Design review of a minibinder against an isochorismatase family protein

The target is an isochorismatase family protein from a Candidatus Woesearchaeota archaeon.

Target sequence: MINTNDLGIAIVDMQESFLKKIPEEEVKRLVKKQRRVLEVAAQKDIPVLVFEYDIGERTINEISENVKAVPRNTSLQKIYANGFEPEEIRGEVKPKDWFLEQKVKRILFSGVYATDCVADTGLGARNAGFDILFSRALVNQNEVPFGGFETYFSFLGFQIISYKQLIRY

Starting binder: QIEIEKSRGYEYSTSDVLTGEEIYEIVEALADSNVINILNVNFRKDGEVKEISLAVVLKNGRLKIFAKIGDIIRRITLEEILNL

This is the structural model for those sequences.
């Protein structure tokens, strides 16, 4: 059972151009797992921030539909891999300020690519003062098995959480 | 010759105190598009021996390096490594 009182969720770059580079079955699995987590977020009122890379594409419908059901949600566009860079966000609300307003202290990162935007944005959040979490079920990469991936996330300060414990209800 | 030991999980270490140029050469040798390698080394700054850990990421022909010194983790360039 995971305490969700100060938990926020970041959905990173779930956009068609990035997902096309991942095997279709892995994309389907990732989407299924993210949708389940977003159902829990709606039930437990866990705030959700959607990061979108500024490439003229929105988050895919299967994910954005579930985000809409979450009472506290927003989306931001970023022009760099690190979505927490203050000068790189398009819009009025900065991700640090938004999560702090939601009283979030720990952020669960989900999306693609694990070693690119997810990792970079996670490190940005760590440097902004948040605890950063991931689950292997909630990230993916655009390449075949990538050695050192979990060691890299650990190096960056990510804490691993259990997907099953997160969705247990 | 610099002796580098590989541990399990793609980590490499040496007990030697290295120059920025020596660290640079190892980082280039560890750059691999299929593996993220961690390098743990010592360097000298202002007369003190300090530890640095480097995560070496090569993706789409681009080298991305993160440095951990104490509690600080940030992106670092090859030029910055040379100037250690």
């Amino acid at each position: 059972m995971i305490n969700t009182n100060d938990l926020g969720i970041a959905i990173v770059d779930m956009q068609e151009s990035f997902l096309k580079k991942i095997p279709e079955e892995e994309v389907k699995r990732l989407v299924k797992k993210q949708r389940r987590v977003l159902e829990v977020a709606a039930q437990k009122d866990i705030p959700v921030l959607v990061f979108e890379y500024d490439i003229g594409e929105r988050t895919i419908n299967e994910i954005s539909e579930n985000v809409k059901a979450v009472p506290r949600n927003t989306s931001l566009q970023k022009i760099y891999a690190n979505g927490f860079e203050p000068e790189e966000i398009r819009g009025e609300v900065k991700p640090k300020d938004w999560f702090l307003e939601q009283k979030v202290k720990r952020i669960l990162f989900s999306g693609v690519y694990a070693t690119d935007c997810v990792a970079d944005t996670g490190l940005g959040a760590r440097n902004a003062g948040f605890d950063i979490l991931f689950s292997r079920a909630l990230v993916n990469q655009n390449e075949v098995p990538f050695g050192g991936f979990e060691t890299y996330f650990s190096f960056l300060g990510f804490q691993i959480i259990s997907y099953k414990q997160l969705i247990r209800y | 010759q610099i002796e580098i030991e590989k541990s399990r999980g793609y980590e490499y270490s040496t007990s030697d105190v290295l120059t920025g140029e020596e660290i640079y050469e190892i980082v280039e040798a560890l750059a691999d598009s299929n593996v993220i390698n961690i390098l743990n080394v010592n360097f000298r700054k202002d007369g003190e021996v300090k530890e640095i850990s480097l995560a070496v990421v090569l993706k789409n022909g681009r080298l991305k390096i993160f440095a951990k010194i104490g509690d600080i983790i940030r992106r670092i360039t090859l030029e910055e490594i040379l100037n250690l």

Every structure and binding outcome here comes from computation, not experiment.

The first design changes the binder by Tyr10Arg + Phe66Tyr. Loop residue Tyr10 has no stable contact, while Phe66, on strand 4, rests against target Leu123, Tyr152 and Leu156 (residues numbered above 100 are always the target's). In predicted binding, the pair is neither a gain nor a loss, so the start remains the incumbent. Tyr66 adds a hydrogen bond to Asp120, perhaps offset by lost packing at binder Ala55 and Lys59.

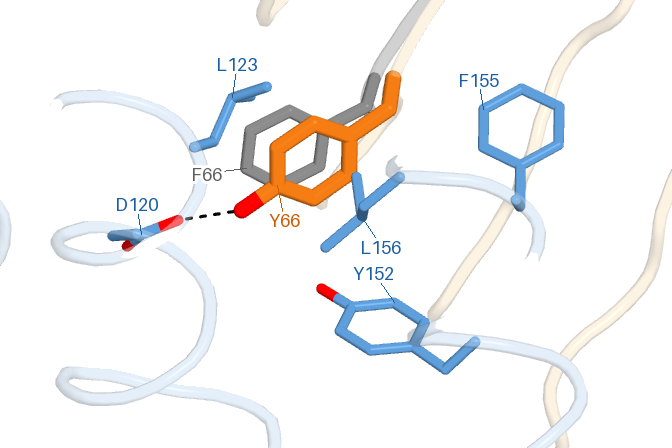
Phe66Tyr near Asp120 and Tyr152, with the old side chain gray, the new one orange and target residues blue. Throughout, dashed lines are the polar contacts of just the one model drawn; the discussion ignores those that don't recur across predictions.

Next is Ile52Phe + Lys68Arg. Ile52 has no lasting contact; Lys68 lies against Phe155 and hydrogen-bonds to its backbone. The mutant looks like a step backward in the model. No reliable pose emerges to explain why.

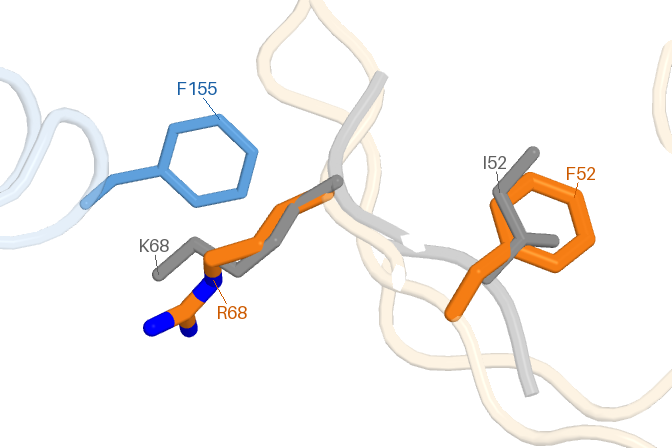
Ile52Phe + Lys68Arg, with target Phe155.

Leu54Met + Phe66Trp alters a residue grazing Phe155 and the ring against Leu123, Tyr152 and Leu156. The predicted outcome is a loss of affinity. Trp66 reaches Asp120 but leaves Tyr152, and binder Lys64 loses its Asp120 salt bridge, suggesting that the larger ring fits awkwardly.

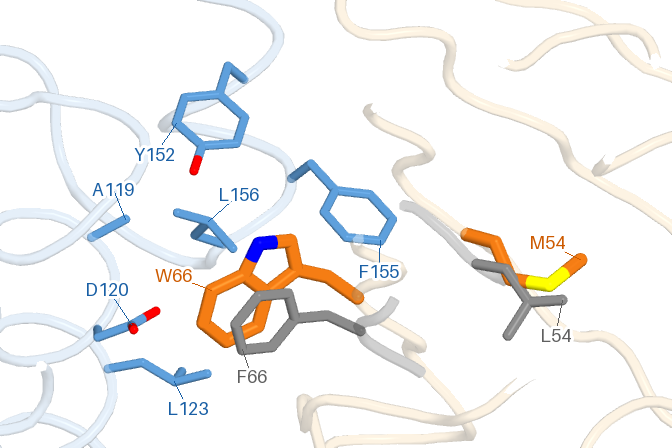
Leu54Met + Phe66Trp, with target Asp120, Tyr152 and Phe155.

Lys64Tyr + Phe66Lys replaces the same ring and a lysine bonded to Thr115, Asp116 and Asp120. The pair seems to help predicted binding and becomes the incumbent. Tyr64 finds no steady partner, but Lys66 salt-bridges Asp120 and hydrogen-bonds to Tyr152. Its carbon chain also covers Leu123 and Phe155, which may suit this partly acidic, partly hydrophobic patch.

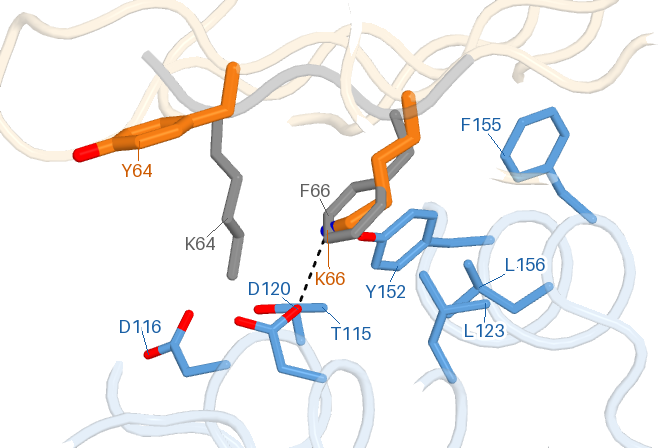
Lys64Tyr + Phe66Lys, with target Asp116, Asp120 and Tyr152.

In Ala55Met + Ile73Val, the old strand 3 alanine touches Tyr152 and Phe155, and the strand 5 isoleucine touches Leu123, Arg126 and Leu156. The changes are predicted to render the binder far less potent. Without a dependable pose, the cause is unclear.

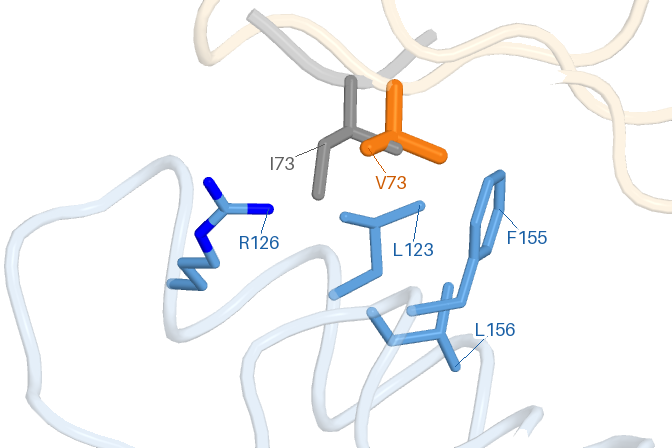
Ile73Val, with target Leu123, Arg126 and Leu156.

Tyr64Lys + Lys66Tyr + Lys68Arg replaces the idle tyrosine and the lysines engaging Asp120 and Phe155. In computed binding, this is a step backward from the incumbent. Lys64 recovers its bonds and Tyr66 reaches Asp120, but Arg68 approaches Arg126, which loses its hydrogen bond to binder Asp71. Charge repulsion is a plausible cause.

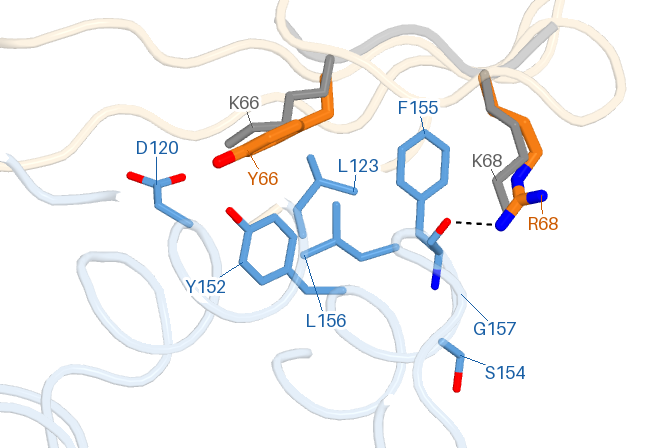
Lys66Tyr + Lys68Arg, with target Asp120 and Phe155.

Tyr10Trp + Ser53Thr changes a tyrosine now lying on Gly147 and Gly148 and a serine against Phe155. As modelled, the mutant looks like a setback. Trp10 loses contact, Thr53 keeps Phe155, and binder Lys68 gives up its backbone bond and nears Arg126. Either disturbance could be responsible.

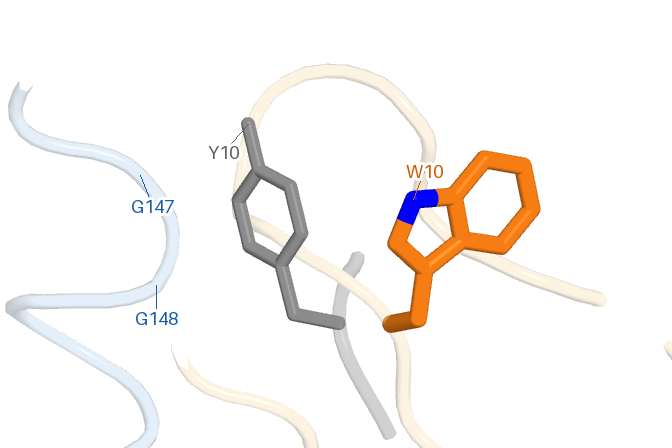
Tyr10Trp, with target Gly147 and Gly148.

Ala55Met + Lys66Tyr revisits the alanine on Tyr152 and Phe155 and the lysine paired with Asp120. The prediction is a gain of affinity, and both changes carry forward. The pose shifts, with Met55 and Tyr66 each touching Tyr152, Phe155 and Leu156, and Tyr66 and Lys59 hydrogen-bonding to Tyr152. Fuller hydrophobic packing probably helps, though Met55's earlier showing suggests that its neighbors matter.

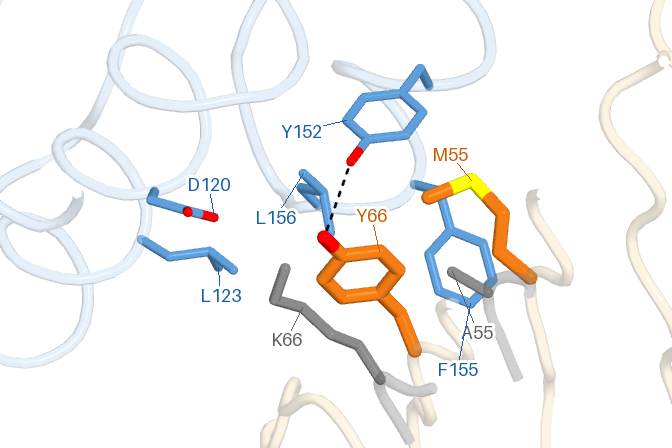
Ala55Met + Lys66Tyr, with target Tyr152, Phe155 and Leu156.

Ile4Ala + Met55Ile changes a loop residue touching Glu150 and the methionine spanning that hydrophobic patch. The pair seems to hurt predicted binding badly. Ala4 loses contact, Ile55 misses Leu156, and binder Val57 and Lys59 leave Tyr152. New polar bonds to Asp116 and Asp120 apparently cannot replace the packing.

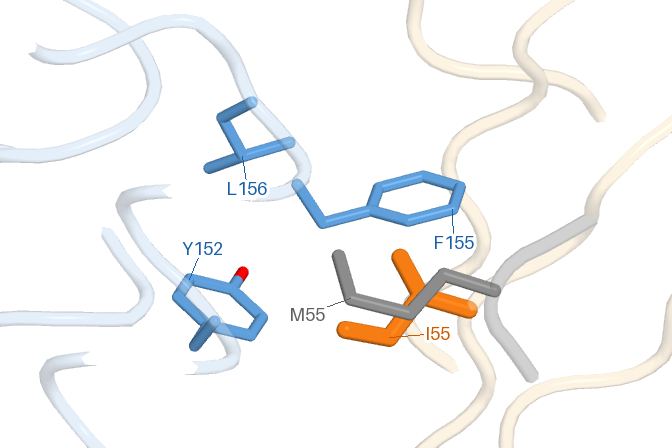
Met55Ile, with target Tyr152, Phe155 and Leu156.

In Leu54Val + Arg75Lys, the leucine only brushes Phe155 and the arginine has no regular partner. The changes render the binder more potent in the model, giving a new incumbent. Val54 stays marginal, while Lys75 salt-bridges Asp120 and Tyr66 gains a hydrogen bond to it. Better pairing of that acid is the likely benefit, although neither change is tested alone.

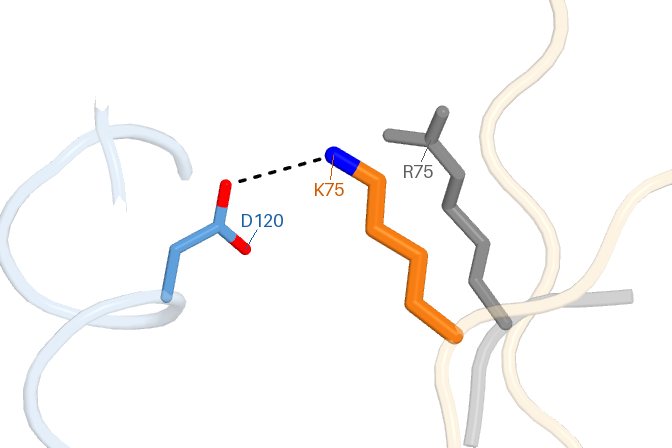
Arg75Lys, with target Asp120.

Val35Phe + Tyr66Arg + Asp71Gln alters a contact with Phe146, the ring between Asp120 and Tyr152, and a residue whose backbone bonds to Arg126. For predicted binding, this is a large step backward. The model finds no trustworthy pose, so no single change can be blamed.

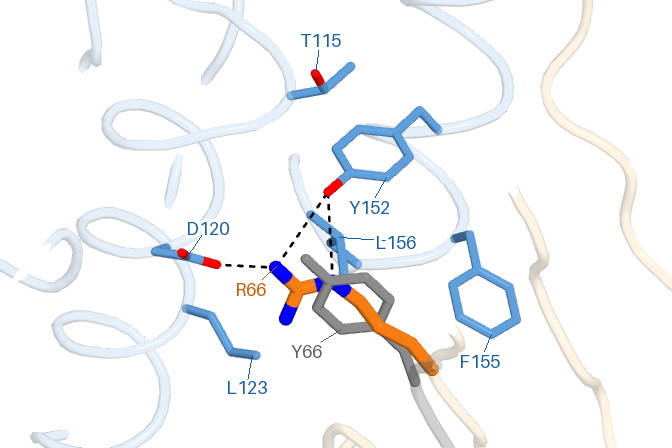
Tyr66Arg, with target Asp120, Leu123 and Tyr152.

Tyr10Phe + Tyr64Lys + Ile73Val replaces a ring now on Phe146, an unengaged tyrosine, and the isoleucine on Leu123, Arg126 and Leu156. The mutant looks like a computed improvement, and all three changes stay. Phe10 keeps Phe146, Lys64 bonds to Thr115 and Asp116, and Val73 holds both leucines while its backbone hydrogen-bonds to Asn127. The added polar bonds may explain the gain.

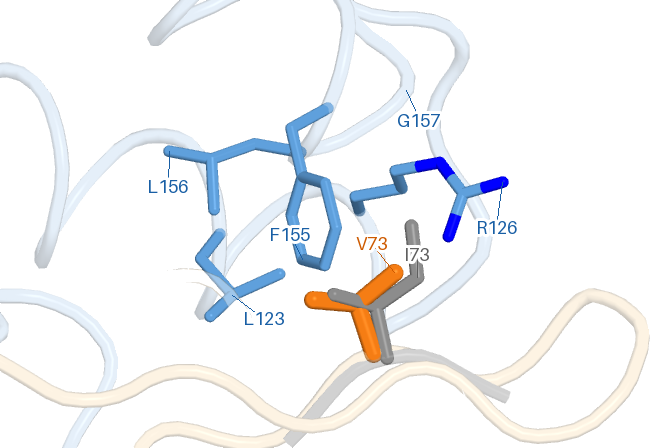
Ile73Val, with target Leu123, Arg126 and Leu156.

Phe10Lys + Val35Ala + Tyr66Phe changes two residues on Phe146 and the tyrosine bonded to Asp120 and Tyr152. The expected outcome is a loss of affinity. Lys10 and Ala35 disengage, binder Asn34 loses Glu143 and Val144, and Phe66 packs without hydrogen bonds. Both the loosened loop contacts and the missing hydroxyl could contribute.

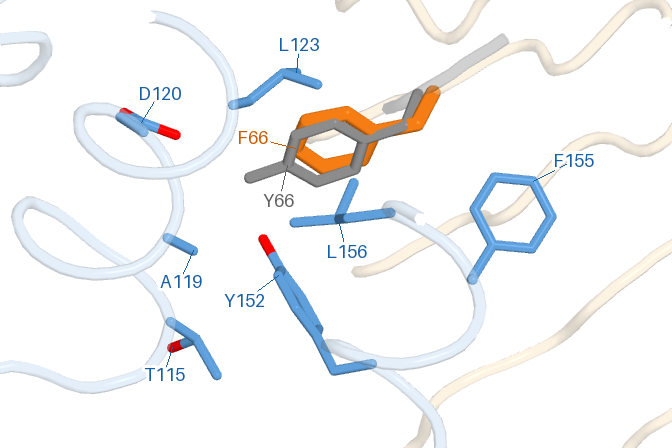
Tyr66Phe, with target Asp120 and Tyr152.

Ser53Trp + Val73Gln replaces the serine on Phe155 and the valine on Leu123 and Leu156. The pair seems to hurt modelled binding severely. Trp53 still meets Phe155, while Gln73 bonds to Arg126 but loses Leu123 and Asn127. A polar amide probably suits the leucines poorly, and tryptophan's bulk may add strain.

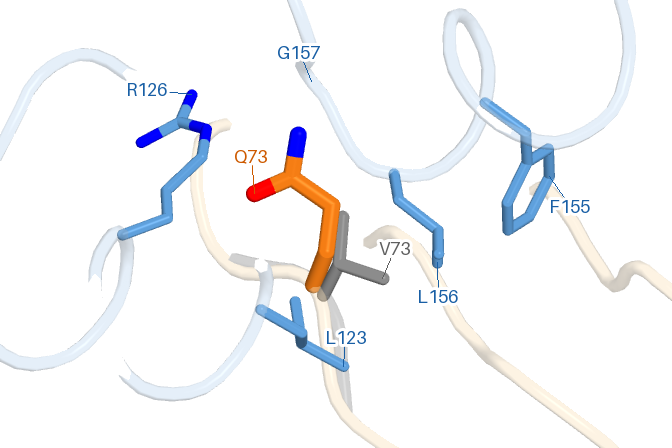
Val73Gln, with target Leu123, Arg126 and Leu156.

Next comes Ile36Leu + Lys59Glu. Ile36, on strand 2, touches Pro145, Gly147, Thr151 and Tyr152 and pairs backbones with Phe146; Lys59 bonds to Thr115, Gln141 and Asp116. The changes are predicted to leave the binder less potent. Leu36 loses the backbone bond, and Glu59 keeps its hydrogen bonds but puts negative charge beside Asp116. Both effects are plausibly costly.

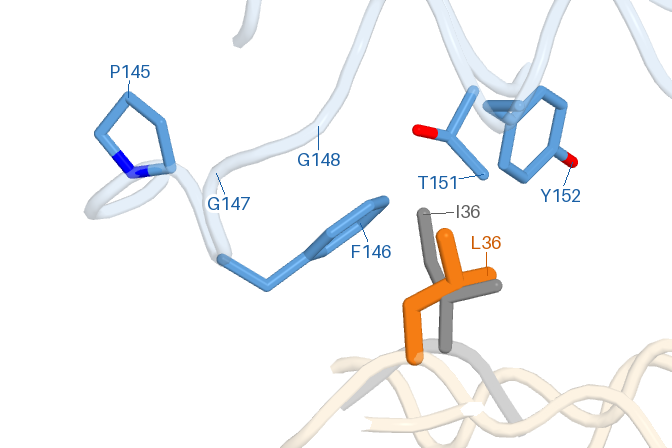
Ile36Leu, with target Pro145, Phe146 and Tyr152.

Phe10Thr + Val73Leu alters the ring on Phe146 and the valine beside the target leucines. In expected binding, this falls far behind the incumbent. Thr10 makes no steady contact, and Leu73 touches more residues but drops the Asn127 bond. The extra packing apparently fails to cover these losses.

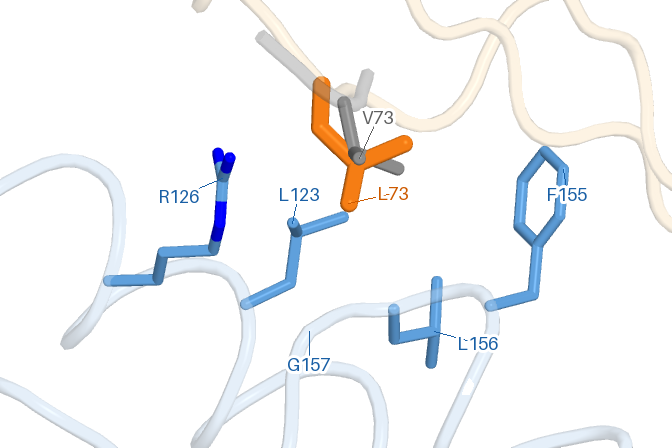
Val73Leu, with target Leu123, Phe155 and Leu156.

Arg8Gln + Val73Tyr changes an arginine skimming Phe146 and the same valine. The mutant looks like a major predicted setback. Gln8 is unengaged, Tyr73 reaches Gly157 but loses Asn127, and binder Lys68 comes off Phe155. The large ring may be displacing its neighbor.

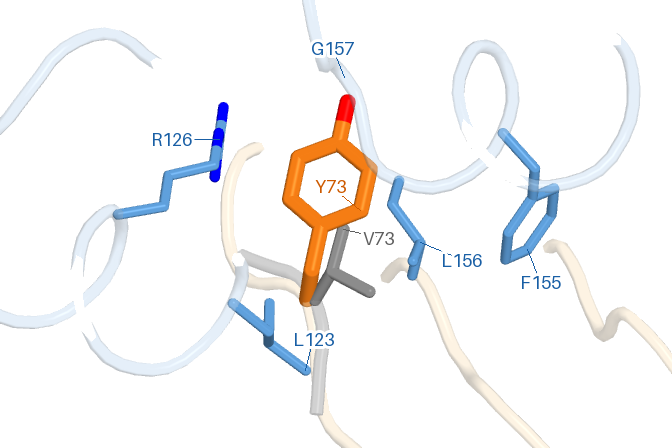
Val73Tyr, with target Arg126, Phe155 and Gly157.

Ile36Leu + Ile38Leu replaces the isoleucines beside the Phe146 loop and on Phe155. The computed outcome is a large loss of affinity. Leu38 keeps Phe155, but Leu36 retains only Tyr152, and binder Phe10 and Asn34 lose loop contacts. Isoleucine's branching near the backbone may help hold this strand against the target loop.

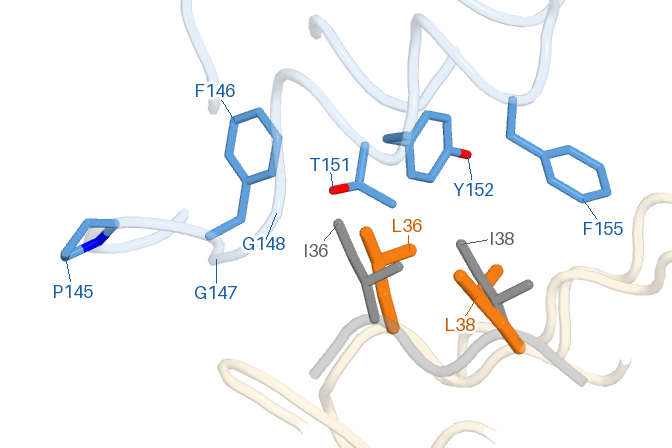
Ile36Leu + Ile38Leu, with target Phe146, Tyr152 and Phe155.

The best design overall is the incumbent established by Tyr10Phe + Tyr64Lys + Ile73Val. It differs from the start by Tyr10Phe + Leu54Val + Ala55Met + Phe66Tyr + Ile73Val + Arg75Lys and is predicted to bind far better, with a confidently modelled interface.

Final binder: QIEIEKSRGFEYSTSDVLTGEEIYEIVEALADSNVINILNVNFRKDGEVKEISVMVVLKNGRLKIYAKIGDIVRKITLEEILNL

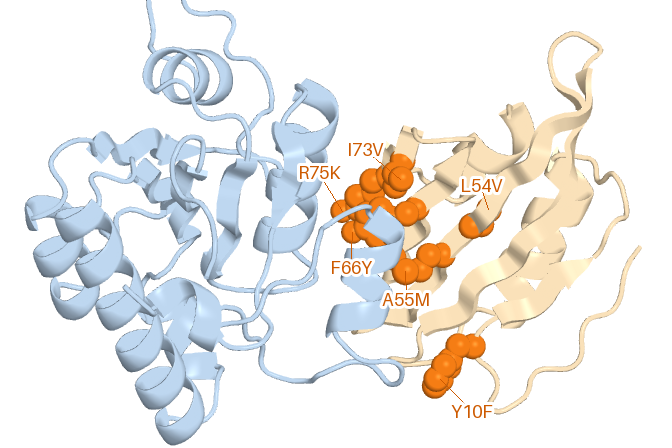
The final complex, with the target pale blue, the binder pale orange and side chains that differ from the start as orange spheres.

The predictions favor a hydrophobic center over target Leu123, Tyr152, Phe155 and Leu156. On the binder, that means flexible methionine at 55, tyrosine at 66 to pack and hydrogen-bond, and compact valine at 73, supported by Ile38, Ser53 and Val57. Lysines at 59, 64 and 75 complement target Asp116 and Asp120, while Lys68 holds the Phe155 backbone. Binder Phe10, Val35 and Ile36 supply hydrophobic contact with the loop around Phe146, and Asn34 adds hydrogen bonds.

The predictions disfavor designs with leucine at 36, isoleucine at 55, an acid at 59, tryptophan or arginine at 66, arginine at 68, larger residues at 53, or glutamine, leucine or tyrosine at 73. All these changes come paired with others, so the preferences are inferences that depend on context: Met55 and Val73 fare badly when first introduced together, yet both belong to the best design.